Edits to a minibinder against a DUF4440 domain-containing protein

The target was a DUF4440 domain-containing protein from Xanthomonadales, and the sequence used may represent one domain of it. Its site consisted mainly of strands and adjoining loops, with nonpolar side chains, exposed backbone and several charged residues. All structures and binding effects described here were model predictions, and experiments might show otherwise.

Target sequence: MTRLRTLGRLLLLGLLVAVSACTRGGDEQRLRAALEDMHTAIEQRRPGDFIDFVAEDFTGAEGTLDRAALHNLLRGQVLRNERIDVVLGPADIQIQGDRATVSVTATLAGGSGGWLPERGAVYAITSGWRRDGGDWRCVNAQWRQSL

Starting binder, 76 residues: NRAEDEFDYFKRVYRKLRKNPDDRPRNQRIFDYAFREFLEYIEDVLEDEDVSDEIFRLALEYRKEAIRLRRIFRAQ

Co-folded model of the target and the binder:
Amino acid sequence: MTRLRTLGRLLLLGLLVAVSACTRGGDEQRLRAALEDMHTAIEQRRPGDFIDFVAEDFTGAEGTLDRAALHNLLRGQVLRNERIDVVLGPADIQIQGDRATVSVTATLAGGSGGWLPERGAVYAITSGWRRDGGDWRCVNAQWRQSL
Amino acid sequence: NRAEDEFDYFKRVYRKLRKNPDDRPRNQRIFDYAFREFLEYIEDVLEDEDVSDEIFRLALEYRKEAIRLRRIFRAQ
């Protein structure tokens, strides 16, 4: 009786440790999954699903854009465009502890006119990320028009 | 490998632009930019003495296919 309960507790403890180690080793994969989900949200015209990956204290465009303004910008793009085609290049992800930097190129292949005030077609995007309780959220972003 | 990722990016741009022919001047500019960026990358790979023979052979194939896709894109 007692030995069986002790063995079951040791097995559960070993499983919990194994799960935690695999989860922490997967931070890059979690970030890549978040980027893919945000991309899907934009192409599905679901700005709320995109914004779920954006931290409440987000600042973008060198401090001129907050989370609420970004949300409204995305809603505006959805209203003006019946088709949203964004192609993401390979992401460069640098992780240091609970922080990360992500650099990616985005090509706006659908819709006439730009998605952003610059009305460009290709953007270099750099974003800062923070892990909070196992979830990665974007805390800042800036972009530069490449075309 | 990174060469595959860069080629997949170029191909995804090509496919999306072919589906959306509405703005030909804009689409041509986007395609030419994506092609130039990819070609510069892949030619750097082909000149890198440290790449494996496997990556070198893939890069040759990717360059050839990218040039073929350009001919198709410009013919429409």

Initially, the binder's first helix laid Y9, R12 and V13 against a target surface comprising V87 to P90, T105 and T107. Binder K16 formed salt bridges with target E43 and D85, and the following loop reached target R83. From the second helix, I30 and Y33 met target A121, V122 and L147. Edits below refer to binder positions, and each design was made from and compared with the best design so far.

Design 1. R29→N was predicted to be harmful. In the second helix, R29 had only grazed target L147, yet with asparagine there the binder had no reliable pose. So marginal a contact did not explain the result, although asparagine's weaker preference for helices may have contributed. The starting design remained the best.

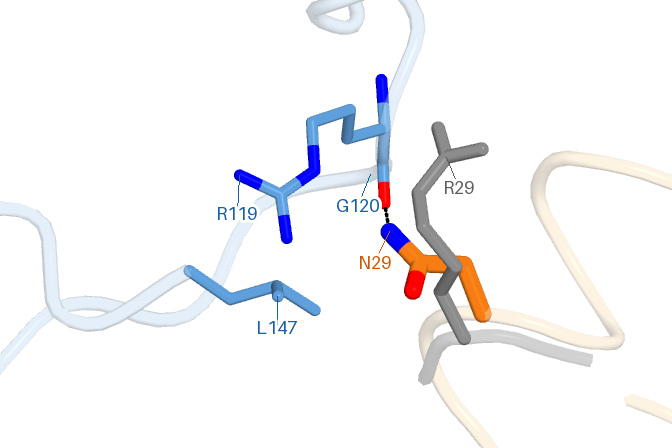
R29→N near target R119, G120 and L147, with the old side chain in gray, the new one in orange and target residues in blue. Each close-up shows one of several predicted models, with close polar atoms joined by dashes; only those that persist from model to model count as bonds in the text.

Design 2. The predicted effect of V13→I was helpful. Both side chains rested against target V87 and T107 from the first helix. Isoleucine's extra carbon probably filled the space against these small, branched residues more completely while keeping the contact nonpolar. The edit was carried forward.

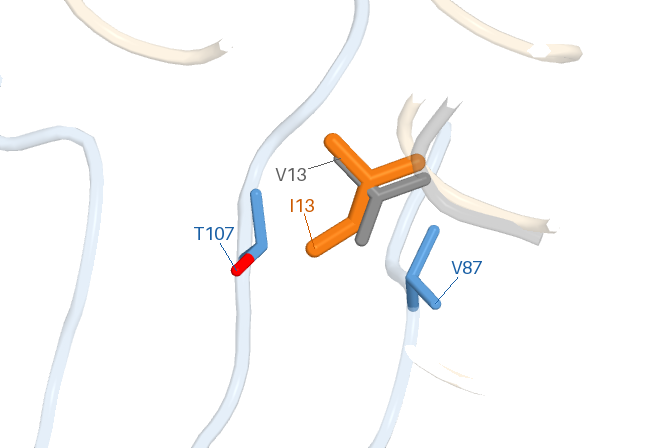
V13→I beside target V87 and T107.

Design 3. I13→H + K16→N + N20→Y was predicted to be very harmful. Binder I13 had covered target V87 and T107, K16 had touched V87 and A109 and formed a salt bridge with D85, and loop residue N20 had hydrogen-bonded to R83. No convincing pose remained. Nonpolar packing, a positive charge and a small polar partner were replaced together, so the loss could not be assigned to one edit.

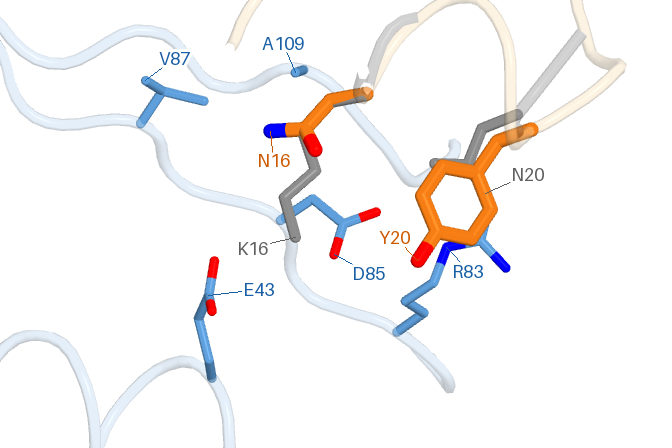
K16→N and N20→Y, overlaid on the earlier pose, with target E43, R83, D85, V87 and A109.

Design 4. L58→E was very helpful in the prediction. This third-helix position had no lasting contact with the target as either leucine or glutamate, so the contacts offered no explanation. An indirect effect on the binder's fold or surface charge was possible. E58 joined I13 in the best design so far.

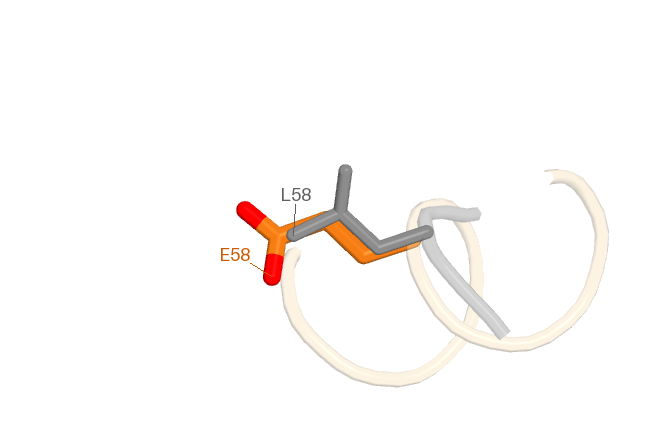
L58→E, with no target residue close enough to be drawn.

Design 5. Together, Y9→F + P25→D + F56→K were predicted to be helpful. In the first helix, F9 kept tyrosine's contacts with target V87, L88, G89, P90 and T105 but lacked its hydrogen bond to T107. The ring therefore appeared to matter more than the hydroxyl. Positions 25 and 56, in the second and third helices, made no stable target contact before or after. The source of the gain was unresolved, and all three edits were kept.

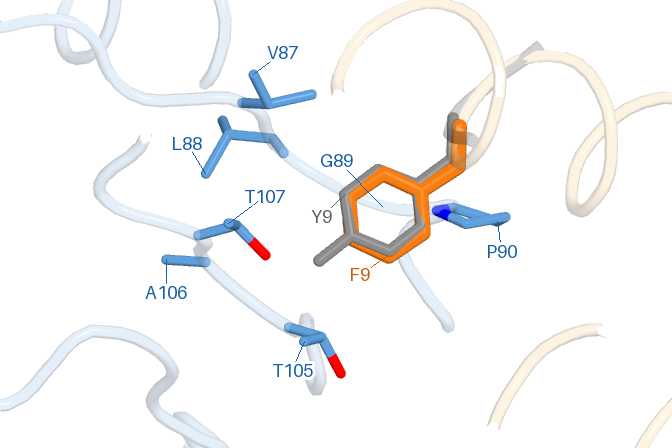
Y9→F against target V87 to P90 and T105 to T107.

Design 6. D50→G was predicted to be harmless, leaving the design about level with the best so far. Neither residue engaged the target from this binder loop, which presumably could accommodate glycine's flexibility. The edit was not retained.

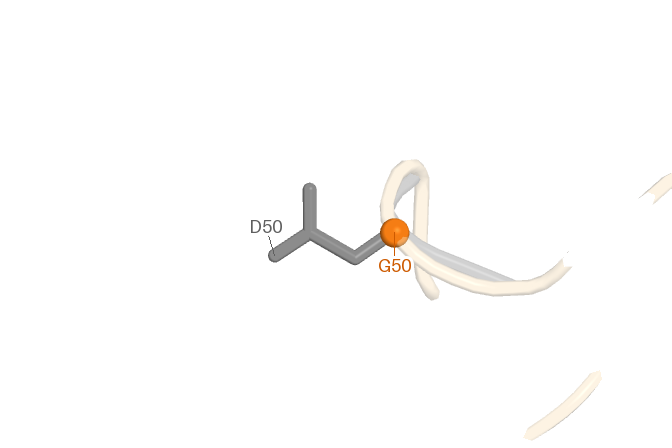
D50→G, with no target residue within drawing range.

Design 7. For R15→N + K19→A + Y33→H, the predicted effect was neutral. First-helix positions 15 and 19 had no persistent target contacts in either form. In the second helix, H33 still lay against target V122 and L147 but lost tyrosine's contact with S146. A smaller flat ring thus seemed adequate, at least in this combination. None of the edits was kept.

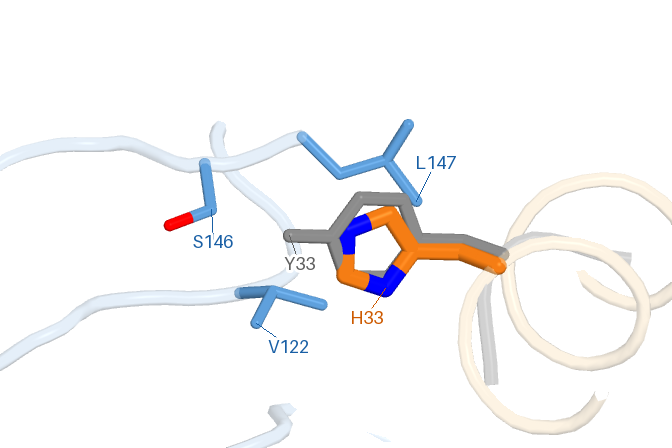
Y33→H beside target V122, S146 and L147.

Design 8. On its own, I13→H was predicted to be strongly harmful. Histidine still touched target V87 and T107 and added a hydrogen bond to T107, but the binder shifted. Binder F9, R12 and D22 gained contacts with target A106, G89 and R83, respectively. Meanwhile, binder R2 and E6 left target P90, and R2 lost its salt bridge with D92. The polar ring probably fitted poorly where isoleucine had sat, and the new hydrogen bond did not compensate. I13 stayed.

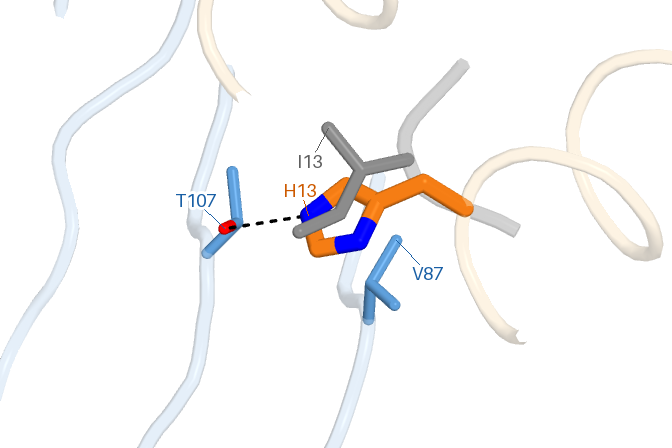
I13→H with target V87 and T107.

Design 9. Y33→I also came out as very harmful in the prediction. Isoleucine kept the contacts with target V122 and L147 but not S146, while binder R29 gained a hydrogen bond to the backbone of target E118. Losing S146 was unlikely to be the whole cause, since histidine had lost it too in design 7. A flat ring more plausibly suited this surface than a branched aliphatic side chain did, and Y33 was retained.

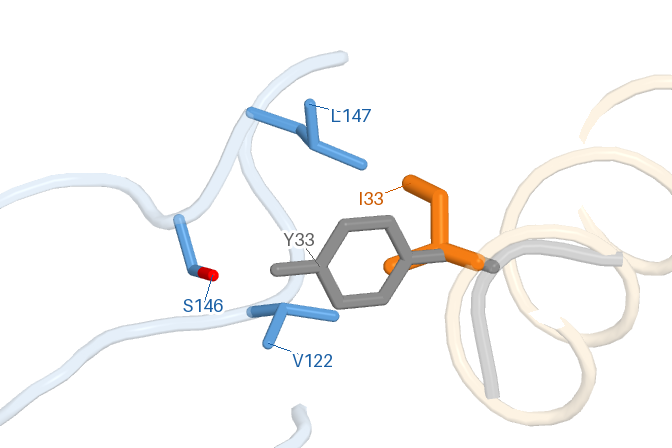
Y33→I next to target V122, S146 and L147.

Design 10. F9→W was predicted to be highly harmful. Phenylalanine had spanned target V87 to P90 and T105, whereas tryptophan reached only G89 and P90. Binder R2 also lost its contact with target P90 and its salt bridge with D92. The double ring was apparently too bulky to settle where tyrosine and phenylalanine had, so the larger side chain made fewer contacts. The edit was dropped.

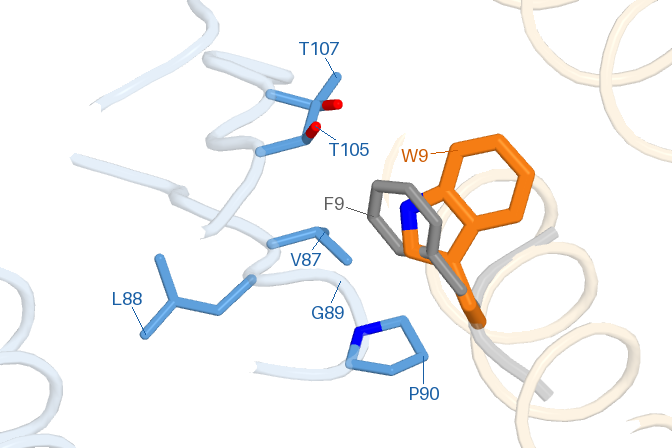
F9→W against target V87 to P90, T105 and T107.

Design 11. The combination K19→A + R24→K + V51→A was predicted to be harmless. None of the original residues, in the first helix, second helix and a loop, had held a target contact. Afterward, A19 brushed target R83 and binder N20 packed against it, while positions 24 and 51 still made no lasting contact. These peripheral changes brought no clear benefit and were not carried forward.

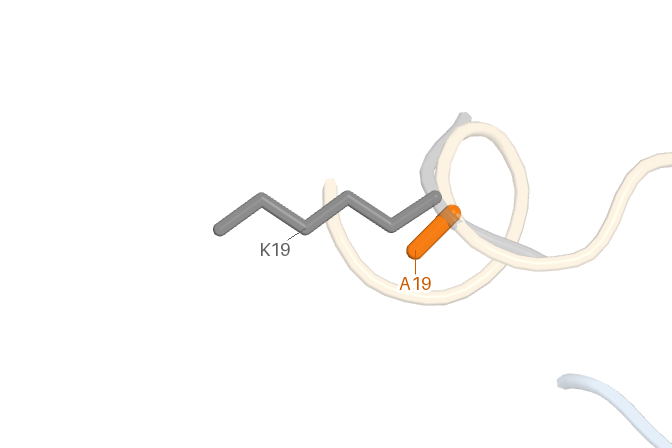
K19→A, with no target residue near enough to appear.

Design 12. With F9→H + R12→V + D22→R, the predicted result was severely harmful. Binder F9 had covered the patch around target G89, R12 had rested on V87 and hydrogen-bonded to the L88 backbone, and loop residue D22 had lain just within reach of R83 and S112. The variant could not be placed with confidence. A more polar ring, valine's inability to make arginine's hydrogen bond and a positive charge near target R83 were all possible causes. The set was discarded.

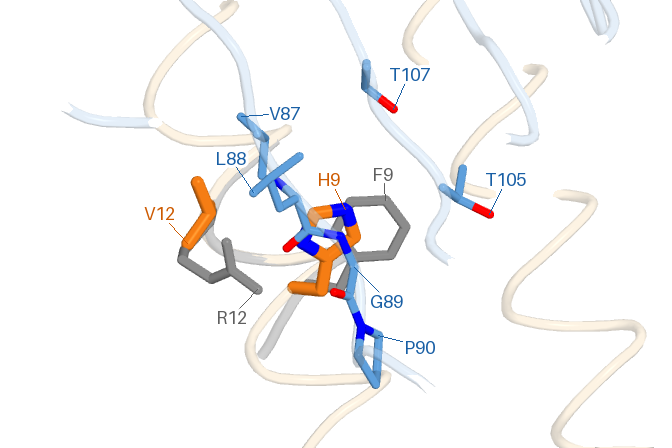
F9→H and R12→V, overlaid on the earlier pose, with target V87 to P90, T105 and T107.

Design 13. E6→R + F9→W + R12→K, all in the first helix, was predicted to be very harmful. R6 touched target P90 as glutamate had, and W9 again reached only G89 and P90. K12 stayed on target V87 but lost arginine's hydrogen bond to the L88 backbone. Binder R2 and D5 both left target P90, and the R2 salt bridge with D92 broke. Tryptophan alone had done large harm in design 10, so the effects of the other edits remained uncertain. None was kept.

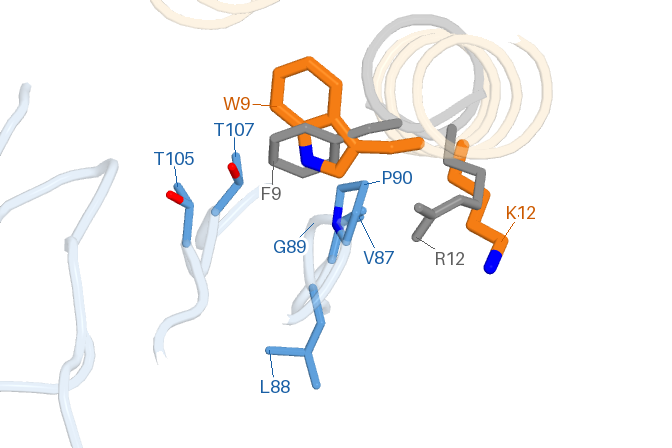
F9→W and R12→K near target V87 to P90, T105 and T107.

Design 14. The prediction for I13→A + L17→Y + N27→S was strongly harmful. Binder I13 had packed against target V87 and T107, and L17 against A109, which second-helix N27 only skimmed. The variant had no dependable pose. Alanine may have left a gap and tyrosine may have crowded target A109, but the edits were not tested separately. The best design so far was unchanged.

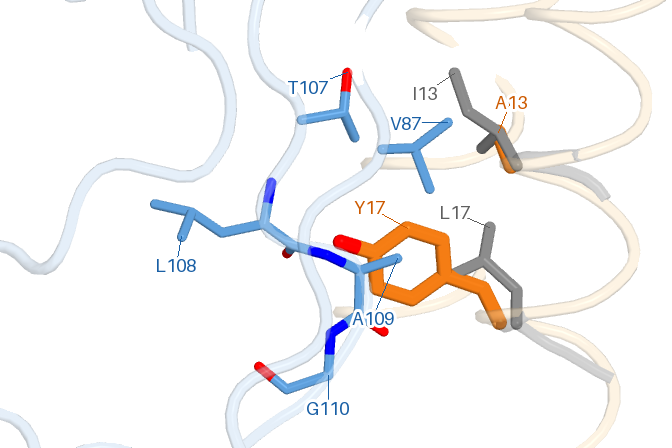
L17→Y and I13→A, overlaid on the earlier pose, with target V87 and T107 to G110.

Design 15. I13→V + N20→H + I30→D was likewise predicted to be very harmful. Binder I13 had met target V87 and T107, N20 had hydrogen-bonded to R83 and the A109 backbone, and I30 had covered A121. No credible pose was obtained. Valine had supported a pose in the starting design, which suggested that the other edits contributed. Aspartate placed a charge at a nonpolar contact, and histidine may not have reproduced asparagine's bonding geometry. The edits were not adopted.

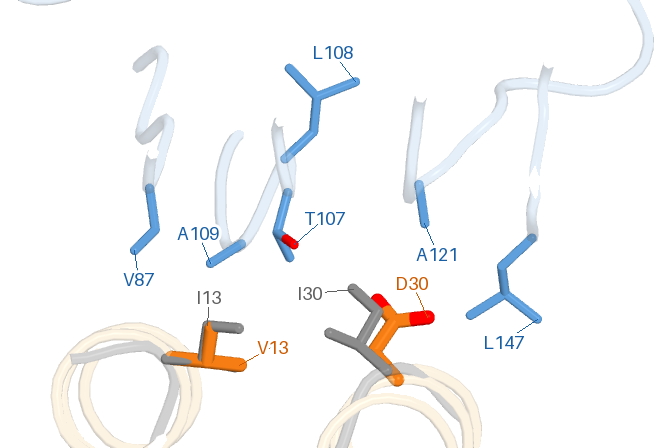
I30→D and I13→V, overlaid on the earlier pose, with target V87, T107 to A109, A121 and L147.

Design 16. Y33→F was harmless by prediction, with no appreciable change. Phenylalanine preserved tyrosine's contacts with target V122, S146 and L147, again suggesting that the ring mattered and the hydroxyl was dispensable. Y33 remained.

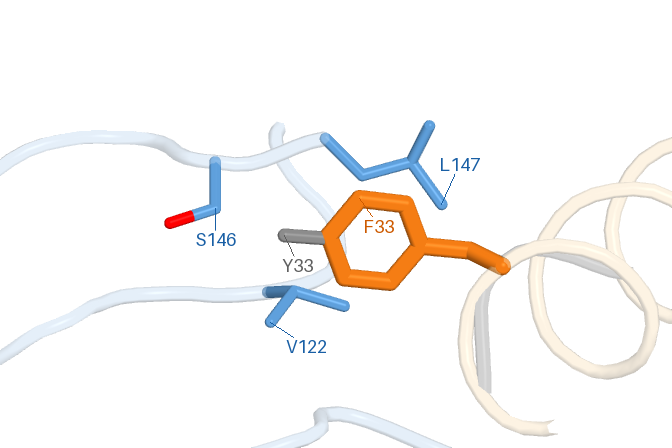
Y33→F against target V122, S146 and L147.

The best design overall was design 5, which carried Y9→F + V13→I + P25→D + L58→E + F56→K. It had a confidently modelled interface and was predicted to be far better than the starting binder.

Final binder: NRAEDEFDFFKRIYRKLRKNPDDRDRNQRIFDYAFREFLEYIEDVLEDEDVSDEIKREALEYRKEAIRLRRIFRAQ

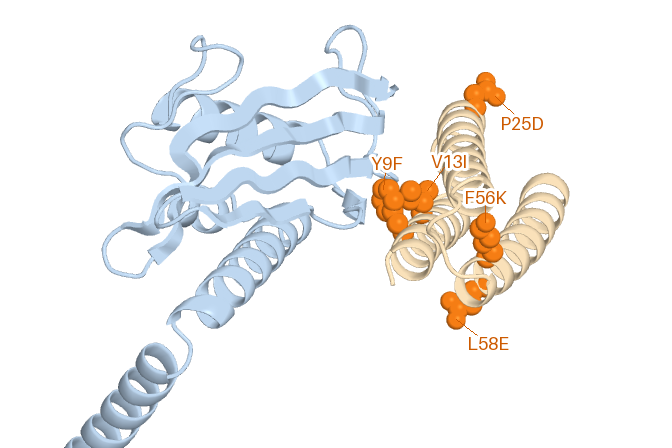
The final complex, with the target in pale blue, the binder in pale orange and the side chains that differ from the start as orange spheres.

For this target, the predictions favored closely fitted nonpolar side chains from two binder helices. These were a single six-membered ring at position 9 over target V87 to P90 and T105, isoleucine at 13 against V87 and T107, and a flat ring at 33 against V122 and L147. Binder L17 and I30 extended the packing to target A109 and A121. Polar contacts surrounded it: binder R2 with target D92, K16 with E43 and D85, N20 with R83 and the A109 backbone, and R12 and R26 with the L88 and L108 backbones. These supporting residues were never edited singly, so their individual importance was less certain.

The predictions disfavored tryptophan at binder position 9, histidine at 13, isoleucine at 33 and asparagine at 29, as well as replacing several interface residues at once. Most edits away from the interface were tolerated, and the predictions strongly favored glutamate over leucine at 58 despite its lack of steady target contact.